Q: The target is a RidA family protein from Nocardioides, and the binder is a 64-residue minibinder.
Target sequence: MEKKAFGPASPAPYSGGVISGDLVFVSGQVGKDPESGETAESVADQTAAALENLKAVLADAGLDLGDVVKTTVFLTDVTTIDEMNAVYRAAFPEPLPCRSTIGVAGLPAPEFKVEIEAVARARS
Starting binder sequence: MKDLEKLSPDELVELLAKNGFNAVITRRKRGGELWHILFFEGRIVSSSDPDEIRDVLIEELEAI
Every structure and binding effect discussed here is a computed prediction, not a laboratory measurement. The first variant carries one substitution, p.Thr26Asn. Binder Thr26 is on the first strand and packs against the target's Ala48. What does asparagine do there?

A: The variant is predicted to bind more tightly than the parent sequence, so Asn26 is carried forward. It still packs on the target's Ala48 and adds a hydrogen bond to the target's Asp45. A likely reason is that the amide side chain gives this acidic residue a polar partner that threonine did not. Contacts also shift nearby: binder Asn22 now hydrogen-bonds to the target's Arg89, while Gly42 loses a backbone hydrogen bond with Ala90.

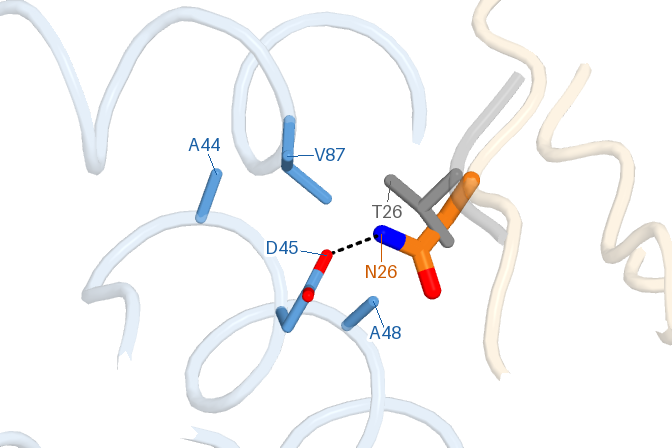
Close-up of p.Thr26Asn, with the old side chain in gray, the new one in orange and the target's Ala44, Asp45, Ala48 and Val87 in blue. In every panel, a dashed line is a polar contact in that particular model; the text goes by what most predictions agree on, which may be fewer bonds.

Q: Next is p.Arg30Gln. Binder Arg30, also on the first strand, forms salt bridges with the target's Asp33 and Glu52 and packs on Asp33 and Glu35. Can glutamine stand in for it?

A: This variant is predicted to bind much more weakly, and the parent sequence keeps Arg30. The model does not settle on a reliable placement for the variant, so its new contacts cannot be read. The probable cause is charge: glutamine is polar but neutral, so it cannot form salt bridges with the two acidic residues.

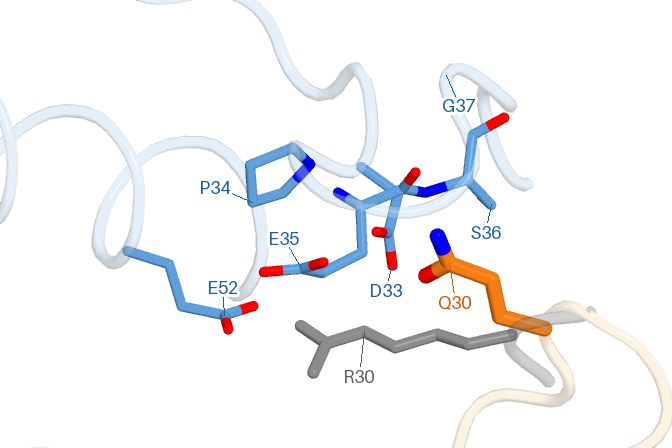
Close-up of p.Arg30Gln laid onto the earlier design's pose, with the target's Asp33, Pro34, Glu35, Ser36, Gly37 and Glu52.

Q: The following variant combines p.Asn22Asp, p.Ala23Gly and p.Arg28Leu. Binder Asn22 hydrogen-bonds to the target's Arg89 and packs on Ala90. Ala23 makes only slight contact with those same two residues. Arg28 forms salt bridges with the target's Asp33 and Glu52 and packs on Asp45 and Ala49. What happens when all three change?

A: The variant is predicted to bind much more weakly, and none of its substitutions is kept. Again the predicted placement is too uncertain to give contacts. Losing the positive charge of Arg28 opposite two acidic residues may well contribute, but with three changes made together the effect cannot be assigned to any one of them.

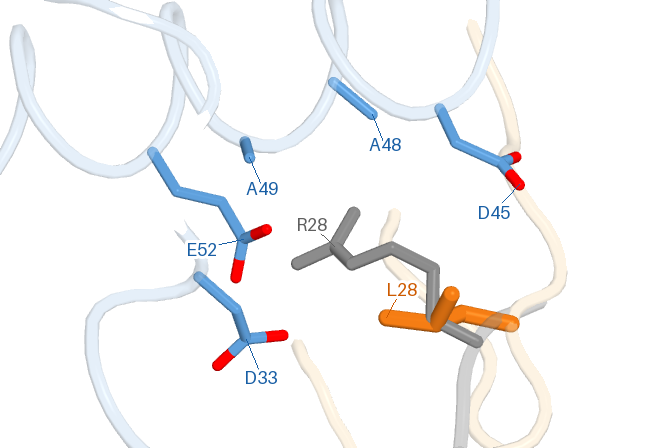
Close-up of p.Arg28Leu laid onto the earlier design's pose, with the target's Asp33, Asp45, Ala48, Ala49 and Glu52.

Q: Now p.Val24Ala, p.Asn26Ala and p.Ile44Leu together. Binder Val24 packs on the target's Val87 and Ala90. Asn26 has its hydrogen bond to Asp45 and its packing on Ala48. Ile44, on the third strand, packs on Glu52, Lys55 and Leu65. How does this variant fare?

A: It is predicted to bind more tightly, and all three substitutions are carried forward. Taken one by one, the new side chains touch less: Ala24 keeps only Val87, Ala26 packs on Asp45 without the side-chain hydrogen bond, and Leu44 keeps Glu52 and Lys55 but not Leu65. The gains appear next door, where the backbone of binder Arg27 hydrogen-bonds to the target's Asp45 and Arg28 hydrogen-bonds to Asn53. Those added polar contacts may outweigh the losses, though the share due to each substitution is unknown.

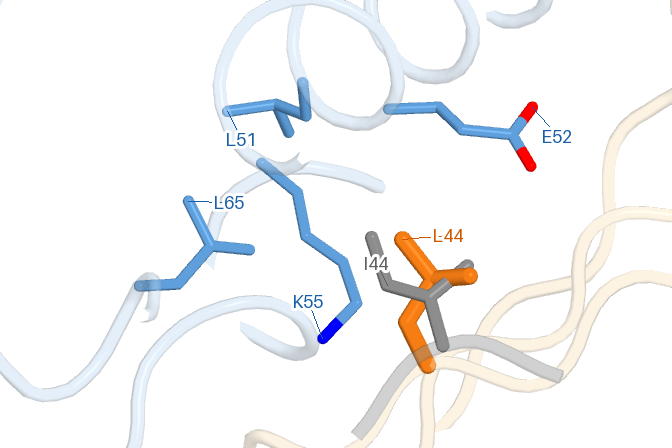
Close-up of p.Ile44Leu, with the target's Leu51, Glu52, Lys55 and Leu65.

Q: The next variant has p.Glu41Asn alone. Binder Glu41 sits in the loop after the second strand, just brushing the target's Ala90. Does its identity matter?

A: The variant is predicted to bind more weakly, so the parent sequence keeps Glu41. Asn41 brushes Ala90 much as glutamate did, and the one recorded loss is elsewhere, where binder Asn22 no longer packs on the target's Arg89. These contacts do not clearly explain the result.

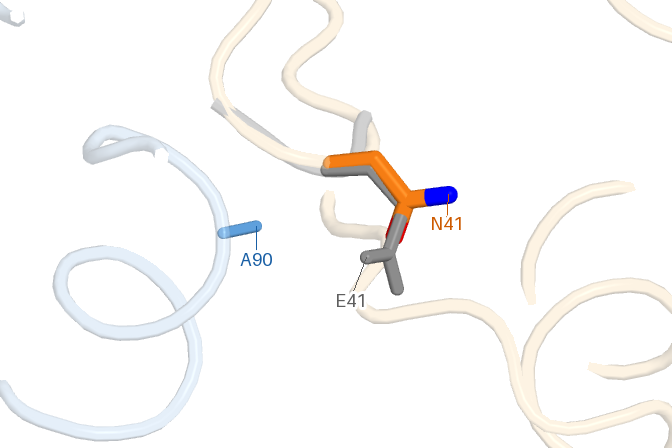
Close-up of p.Glu41Asn, with the target's Ala90.

Q: What about p.Met1Ser? Binder Met1 is at the very start of the chain and has no steady contact with the target.

A: The variant is predicted to bind more tightly, and Ser1 is carried forward. Serine has no steady contact with the target either, so nothing at the interface accounts for the improvement.

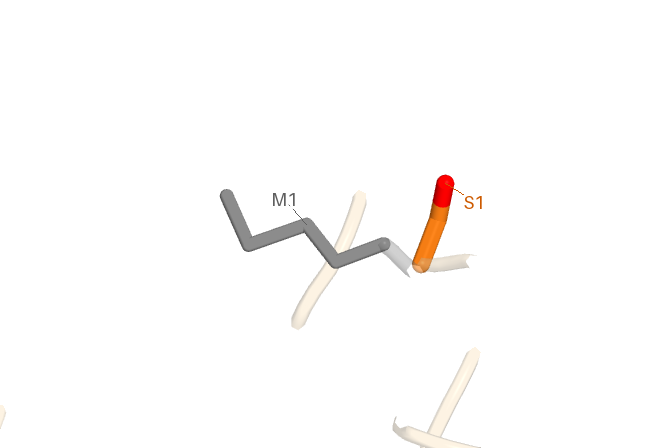
Close-up of p.Met1Ser, with no target residue close enough to be drawn.

Q: The next variant joins p.Ala17Gln, p.Asn22Pro and p.Leu57Ala. Binder Ala17 and Leu57 lie on helices and do not steadily touch the target, while Asn22, in a loop, packs on the target's Ala90. What is the outcome?

A: The variant is predicted to bind more tightly, and all three substitutions join the parent sequence. Pro22 still packs on Ala90, and Gln17 and Ala57 remain clear of the target. Elsewhere, the side chain of binder Arg28 gains a hydrogen bond to the backbone of the target's Ala49, and the backbone of Gly32 gains one to Glu38. Proline's rigidity might help to hold the loop, but the three changes are not separated here.

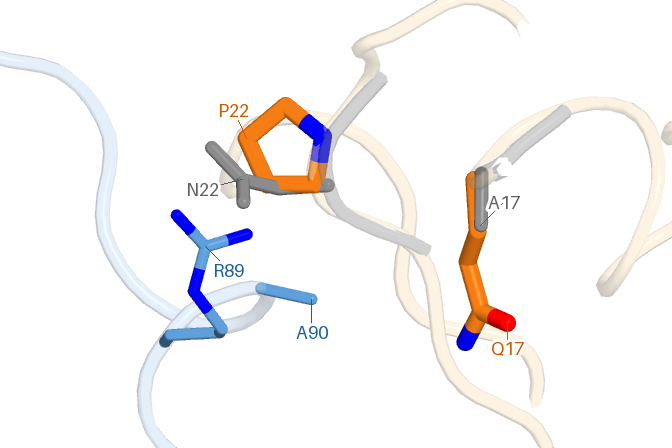
Close-up of p.Asn22Pro and p.Ala17Gln, with the target's Arg89 and Ala90.

Q: Now p.Phe40Leu with p.Glu41Asn. Binder Phe40, on the second strand, has only marginal contact with the target's Ala90, and Glu41 lightly touches Ala90 and Pro93. The second substitution has been tried alone in an earlier parent sequence. Does the pairing behave differently?

A: It does: this variant is predicted to bind more tightly, and both substitutions are carried forward. Leu40 still has only marginal contact with Ala90, but the backbone of Asn41 now pairs with the backbone of Ala90 through hydrogen bonding. That link may help, even though binder Ala24 stops packing on Val87. Since other positions had also changed since the earlier test, the reversal cannot be credited to Leu40 alone.

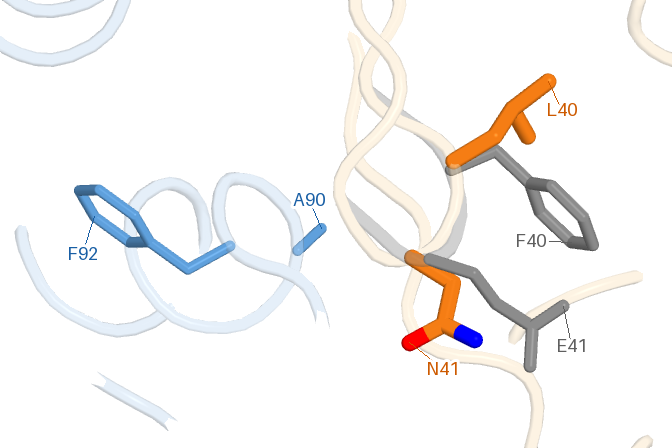
Close-up of p.Glu41Asn and p.Phe40Leu, with the target's Ala90 and Phe92.

Q: Position 30 comes up again with p.Arg30Val. Binder Arg30 still forms salt bridges with the target's Asp33 and Glu52. How does valine do?

A: The variant is predicted to bind much more weakly, and Arg30 stays. Val30 packs on Asp33 but has no charge with which to form a salt bridge, which is the likely reason for the drop and agrees with the glutamine result. The disturbance spreads, too: binder Arg28 loses its own salt bridge with Asp33, and Lys29 no longer packs on Glu38.

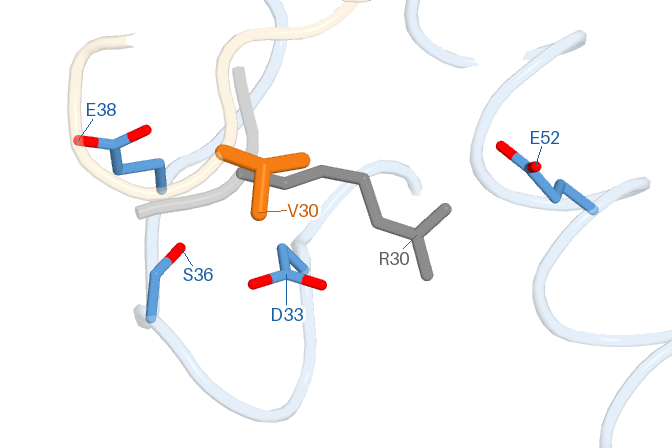
Close-up of p.Arg30Val, with the target's Asp33, Ser36, Glu38 and Glu52.

Q: The next variant has p.Arg28Trp, p.Phe39Ala and p.Asp51Glu. Binder Arg28 bridges to the target's Asp33 and Glu52, hydrogen-bonds to Asn53 and to the backbone of Ala49, and packs on Ala49. Phe39, on the second strand, packs on Ala48, Leu51, Val87, Ala90 and Ala91. Asp51 has no steady contact. What is predicted?

A: The variant is predicted to bind more weakly, and the parent sequence is unchanged. Trp28 makes wide contact, packing on Lys32, Asp33, Ala40, Ala49 and Glu52 and hydrogen-bonding to the backbone of Glu38, but it forms no salt bridge. Ala39 reaches only Ala90 and Ala91. Lost charge at 28 and lost hydrophobic bulk at 39 are both plausible causes, and this variant cannot separate them.

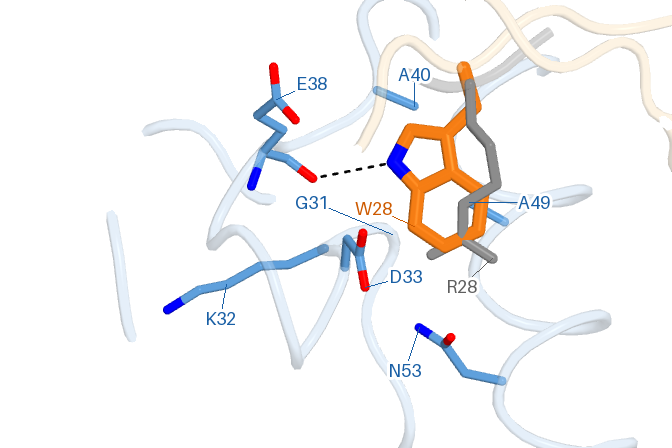
Close-up of p.Arg28Trp, with the target's Gly31, Lys32, Asp33, Glu38, Ala40, Ala49 and Asn53.

Q: The same two interface positions change in the next variant, p.Arg28Ile with p.Phe39Met. The old contacts are those just described. Do these side chains fit?

A: This variant is predicted to bind much more weakly, and neither substitution is kept. Ile28 has only faint contact with Asp33, Ala40 and Ala49, and the salt bridges are gone. Met39 keeps most of phenylalanine's packing, missing only Leu51. The loss of charge at position 28 is therefore the more visible change, though the two effects remain entangled.

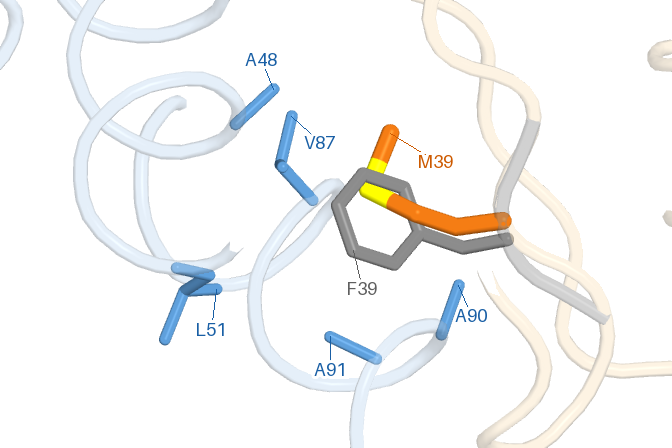
Close-up of p.Phe39Met, with the target's Ala48, Leu51, Val87, Ala90 and Ala91.

Q: Next come p.Ala23Lys, p.Gly32Met and p.Leu44Pro. Binder Ala23 lightly touches the target's Ala86 and Ala90, the backbone of Gly32 hydrogen-bonds to Glu38, and Leu44 packs on Glu52 and Lys55. What follows?

A: The variant is predicted to bind much more weakly, and all three substitutions are dropped. No dependable placement emerges, so the new contacts are unknown. Proline fits poorly within a strand because its backbone nitrogen has no hydrogen to share, which makes p.Leu44Pro one suspect among three.

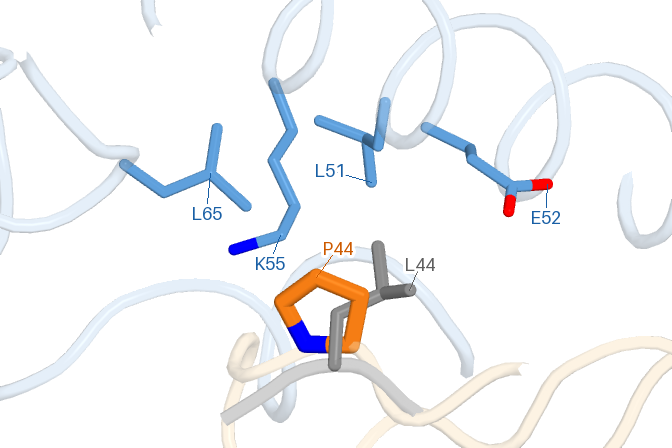
Close-up of p.Leu44Pro laid onto the earlier design's pose, with the target's Leu51, Glu52, Lys55 and Leu65.

Q: Then p.Phe39Tyr on its own. Binder Phe39 packs on the target's Ala48, Leu51, Val87, Ala90 and Ala91, and tyrosine adds just a hydroxyl group. Is that tolerated?

A: The variant is predicted to bind much more weakly, so Phe39 stays. Tyr39 keeps most of the packing and gains a hydrogen bond to Glu52, but loses Leu51. Meanwhile, binder Arg28 loses its salt bridge with that same Glu52. The new polar group may be disrupting a more valuable charged contact.

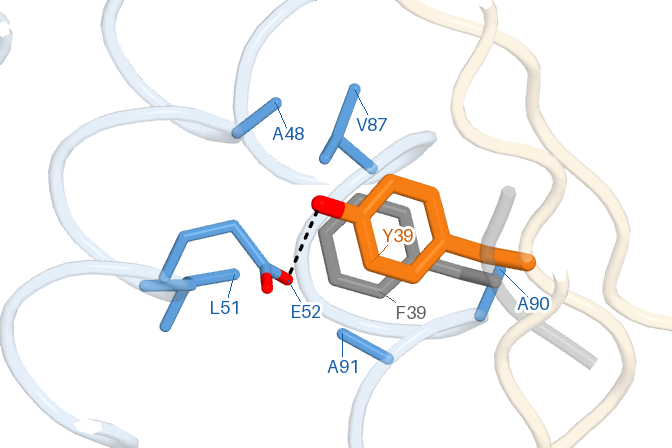
Close-up of p.Phe39Tyr, with the target's Ala48, Leu51, Glu52, Val87, Ala90 and Ala91.

Q: The next variant brings p.Pro22Ile, p.Gly31Glu and p.Leu40Ala. Binder Pro22 packs on the target's Ala90, the backbone of Gly31 hydrogen-bonds to Glu38, and Leu40 barely meets Ala90. What is the result?

A: It is predicted to bind much more weakly, and the parent sequence stands. The variant has no trustworthy placement, so its contacts cannot be described. Glu31 would put a negative charge near the target's own Glu38, a likely source of repulsion, but the other two substitutions could also contribute.

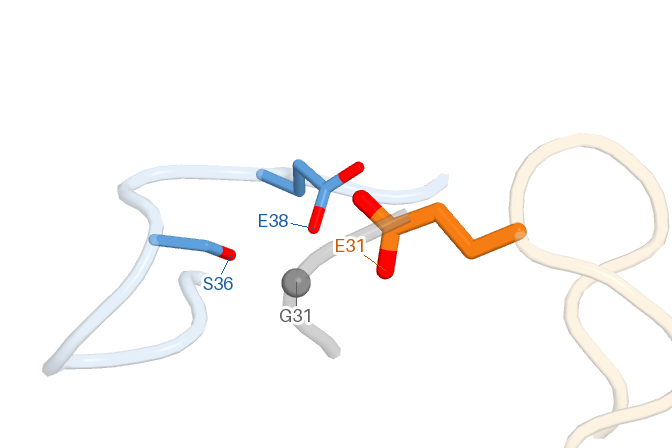
Close-up of p.Gly31Glu laid onto the earlier design's pose, with the target's Ser36 and Glu38.

Q: Now p.Asn41Asp and p.Gly42Asp. Both binder residues sit in the loop and form backbone hydrogen bonds with the backbone of the target's Ala90. Does that survive?

A: Only in part, and the variant is predicted to bind much more weakly, so neither substitution is kept. Asp41 retains its backbone link to Ala90, whereas Asp42 loses its own and has just a glancing contact with Pro93. Binder Pro22 also stops packing on Ala90. The lost link at position 42 is a reasonable explanation, though the two changes were made together.

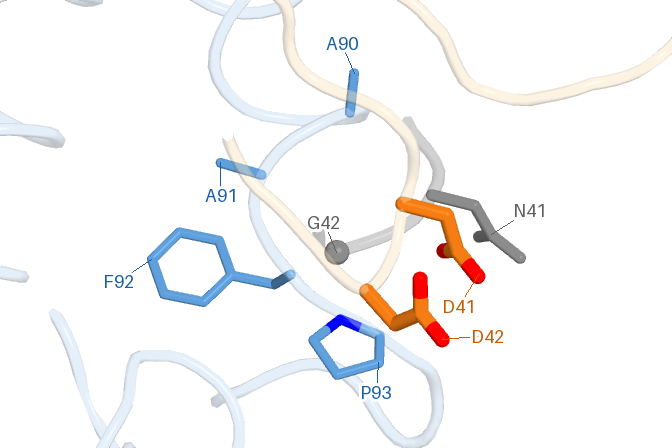
Close-up of p.Asn41Asp and p.Gly42Asp, with the target's Ala90, Ala91, Phe92 and Pro93.

Q: Position 28 returns with p.Arg28Leu as the only substitution. Binder Arg28 has its salt bridges with Asp33 and Glu52, its hydrogen bonds to Asn53 and the backbone of Ala49, and its packing on Ala49. What does leucine do by itself?

A: The variant is predicted to bind much more weakly, and Arg28 stays. Leu28 packs on Asp33 and Ala49 but, being neutral and nonpolar, replaces neither the salt bridges nor the hydrogen bonds. This isolates the cost of losing arginine here.

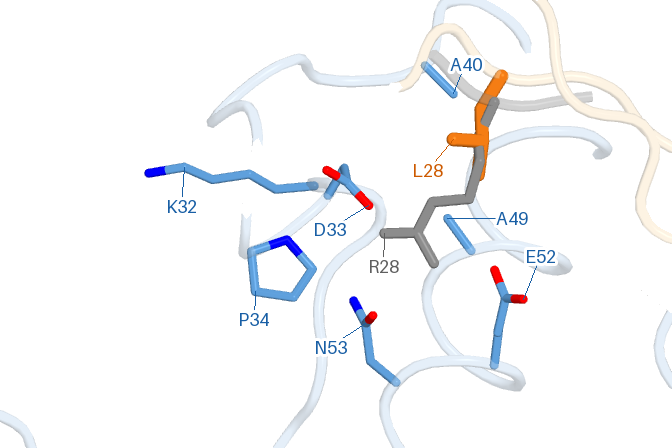
Close-up of p.Arg28Leu, with the target's Lys32, Asp33, Pro34, Ala40, Ala49, Glu52 and Asn53.

Q: And p.Pro22Ile alone? Binder Pro22 packs on the target's Ala90.

A: The variant is predicted to bind more weakly, so Pro22 remains. Ile22 packs on both Arg89 and Ala90, which is more contact than proline makes, but binder Asn41 loses its backbone hydrogen bond with Ala90. That loss may outweigh the extra packing.

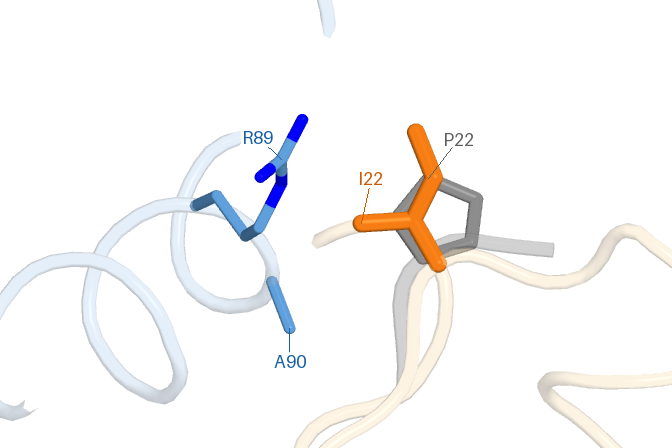
Close-up of p.Pro22Ile, with the target's Arg89 and Ala90.

Q: Which sequence is the overall best, then?

A: It is the parent sequence as it stood after p.Phe40Leu and p.Glu41Asn were added, and it is predicted to bind much more tightly than the starting one.
Final binder sequence: SKDLEKLSPDELVELLQKNGFPAAIARRKRGGELWHILFLNGRLVSSSDPDEIRDVAIEELEAI

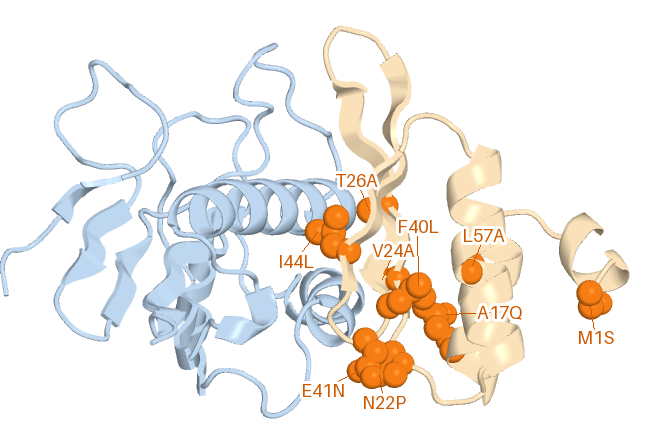
The whole final complex, with the target in pale blue, the binder in pale orange and the side chains that differ from the start as orange spheres.

Q: What does this target want from a binder?

A: The predictions favor positive charge facing its acidic residues. Arg28 and Arg30 both pair with the target's Asp33 and Glu52. Neutral replacements at position 30 are costly on their own, as is leucine at 28, and the variants with tryptophan or isoleucine at 28 also fall short.

Position 39 calls for phenylalanine, set against Ala48, Leu51, Val87, Ala90 and Ala91. Tyrosine alone is much weaker, and alanine and methionine appear only in weaker combinations. At 44, leucine works as part of a favorable set, while proline occurs in an unfavorable one.

The loops contribute largely through backbone. Gly31 and Gly32 reach Glu38, and Asn41 and Gly42 pair with Ala90. It seems wise to avoid glutamate at 31, methionine at 32 and the aspartate pair at 41 and 42, although none of these was tested alone. Asparagine at 41 depends on its surroundings, being weaker in one parent sequence and favorable alongside Leu40 in a later one. Proline at 22 is preferred to isoleucine.

Position 26 is more forgiving: asparagine improves on threonine, and alanine later serves well within a combination. Finally, more contact is not always better, since Trp28 and Ile22 both touch more target residues in variants that are predicted to bind more weakly.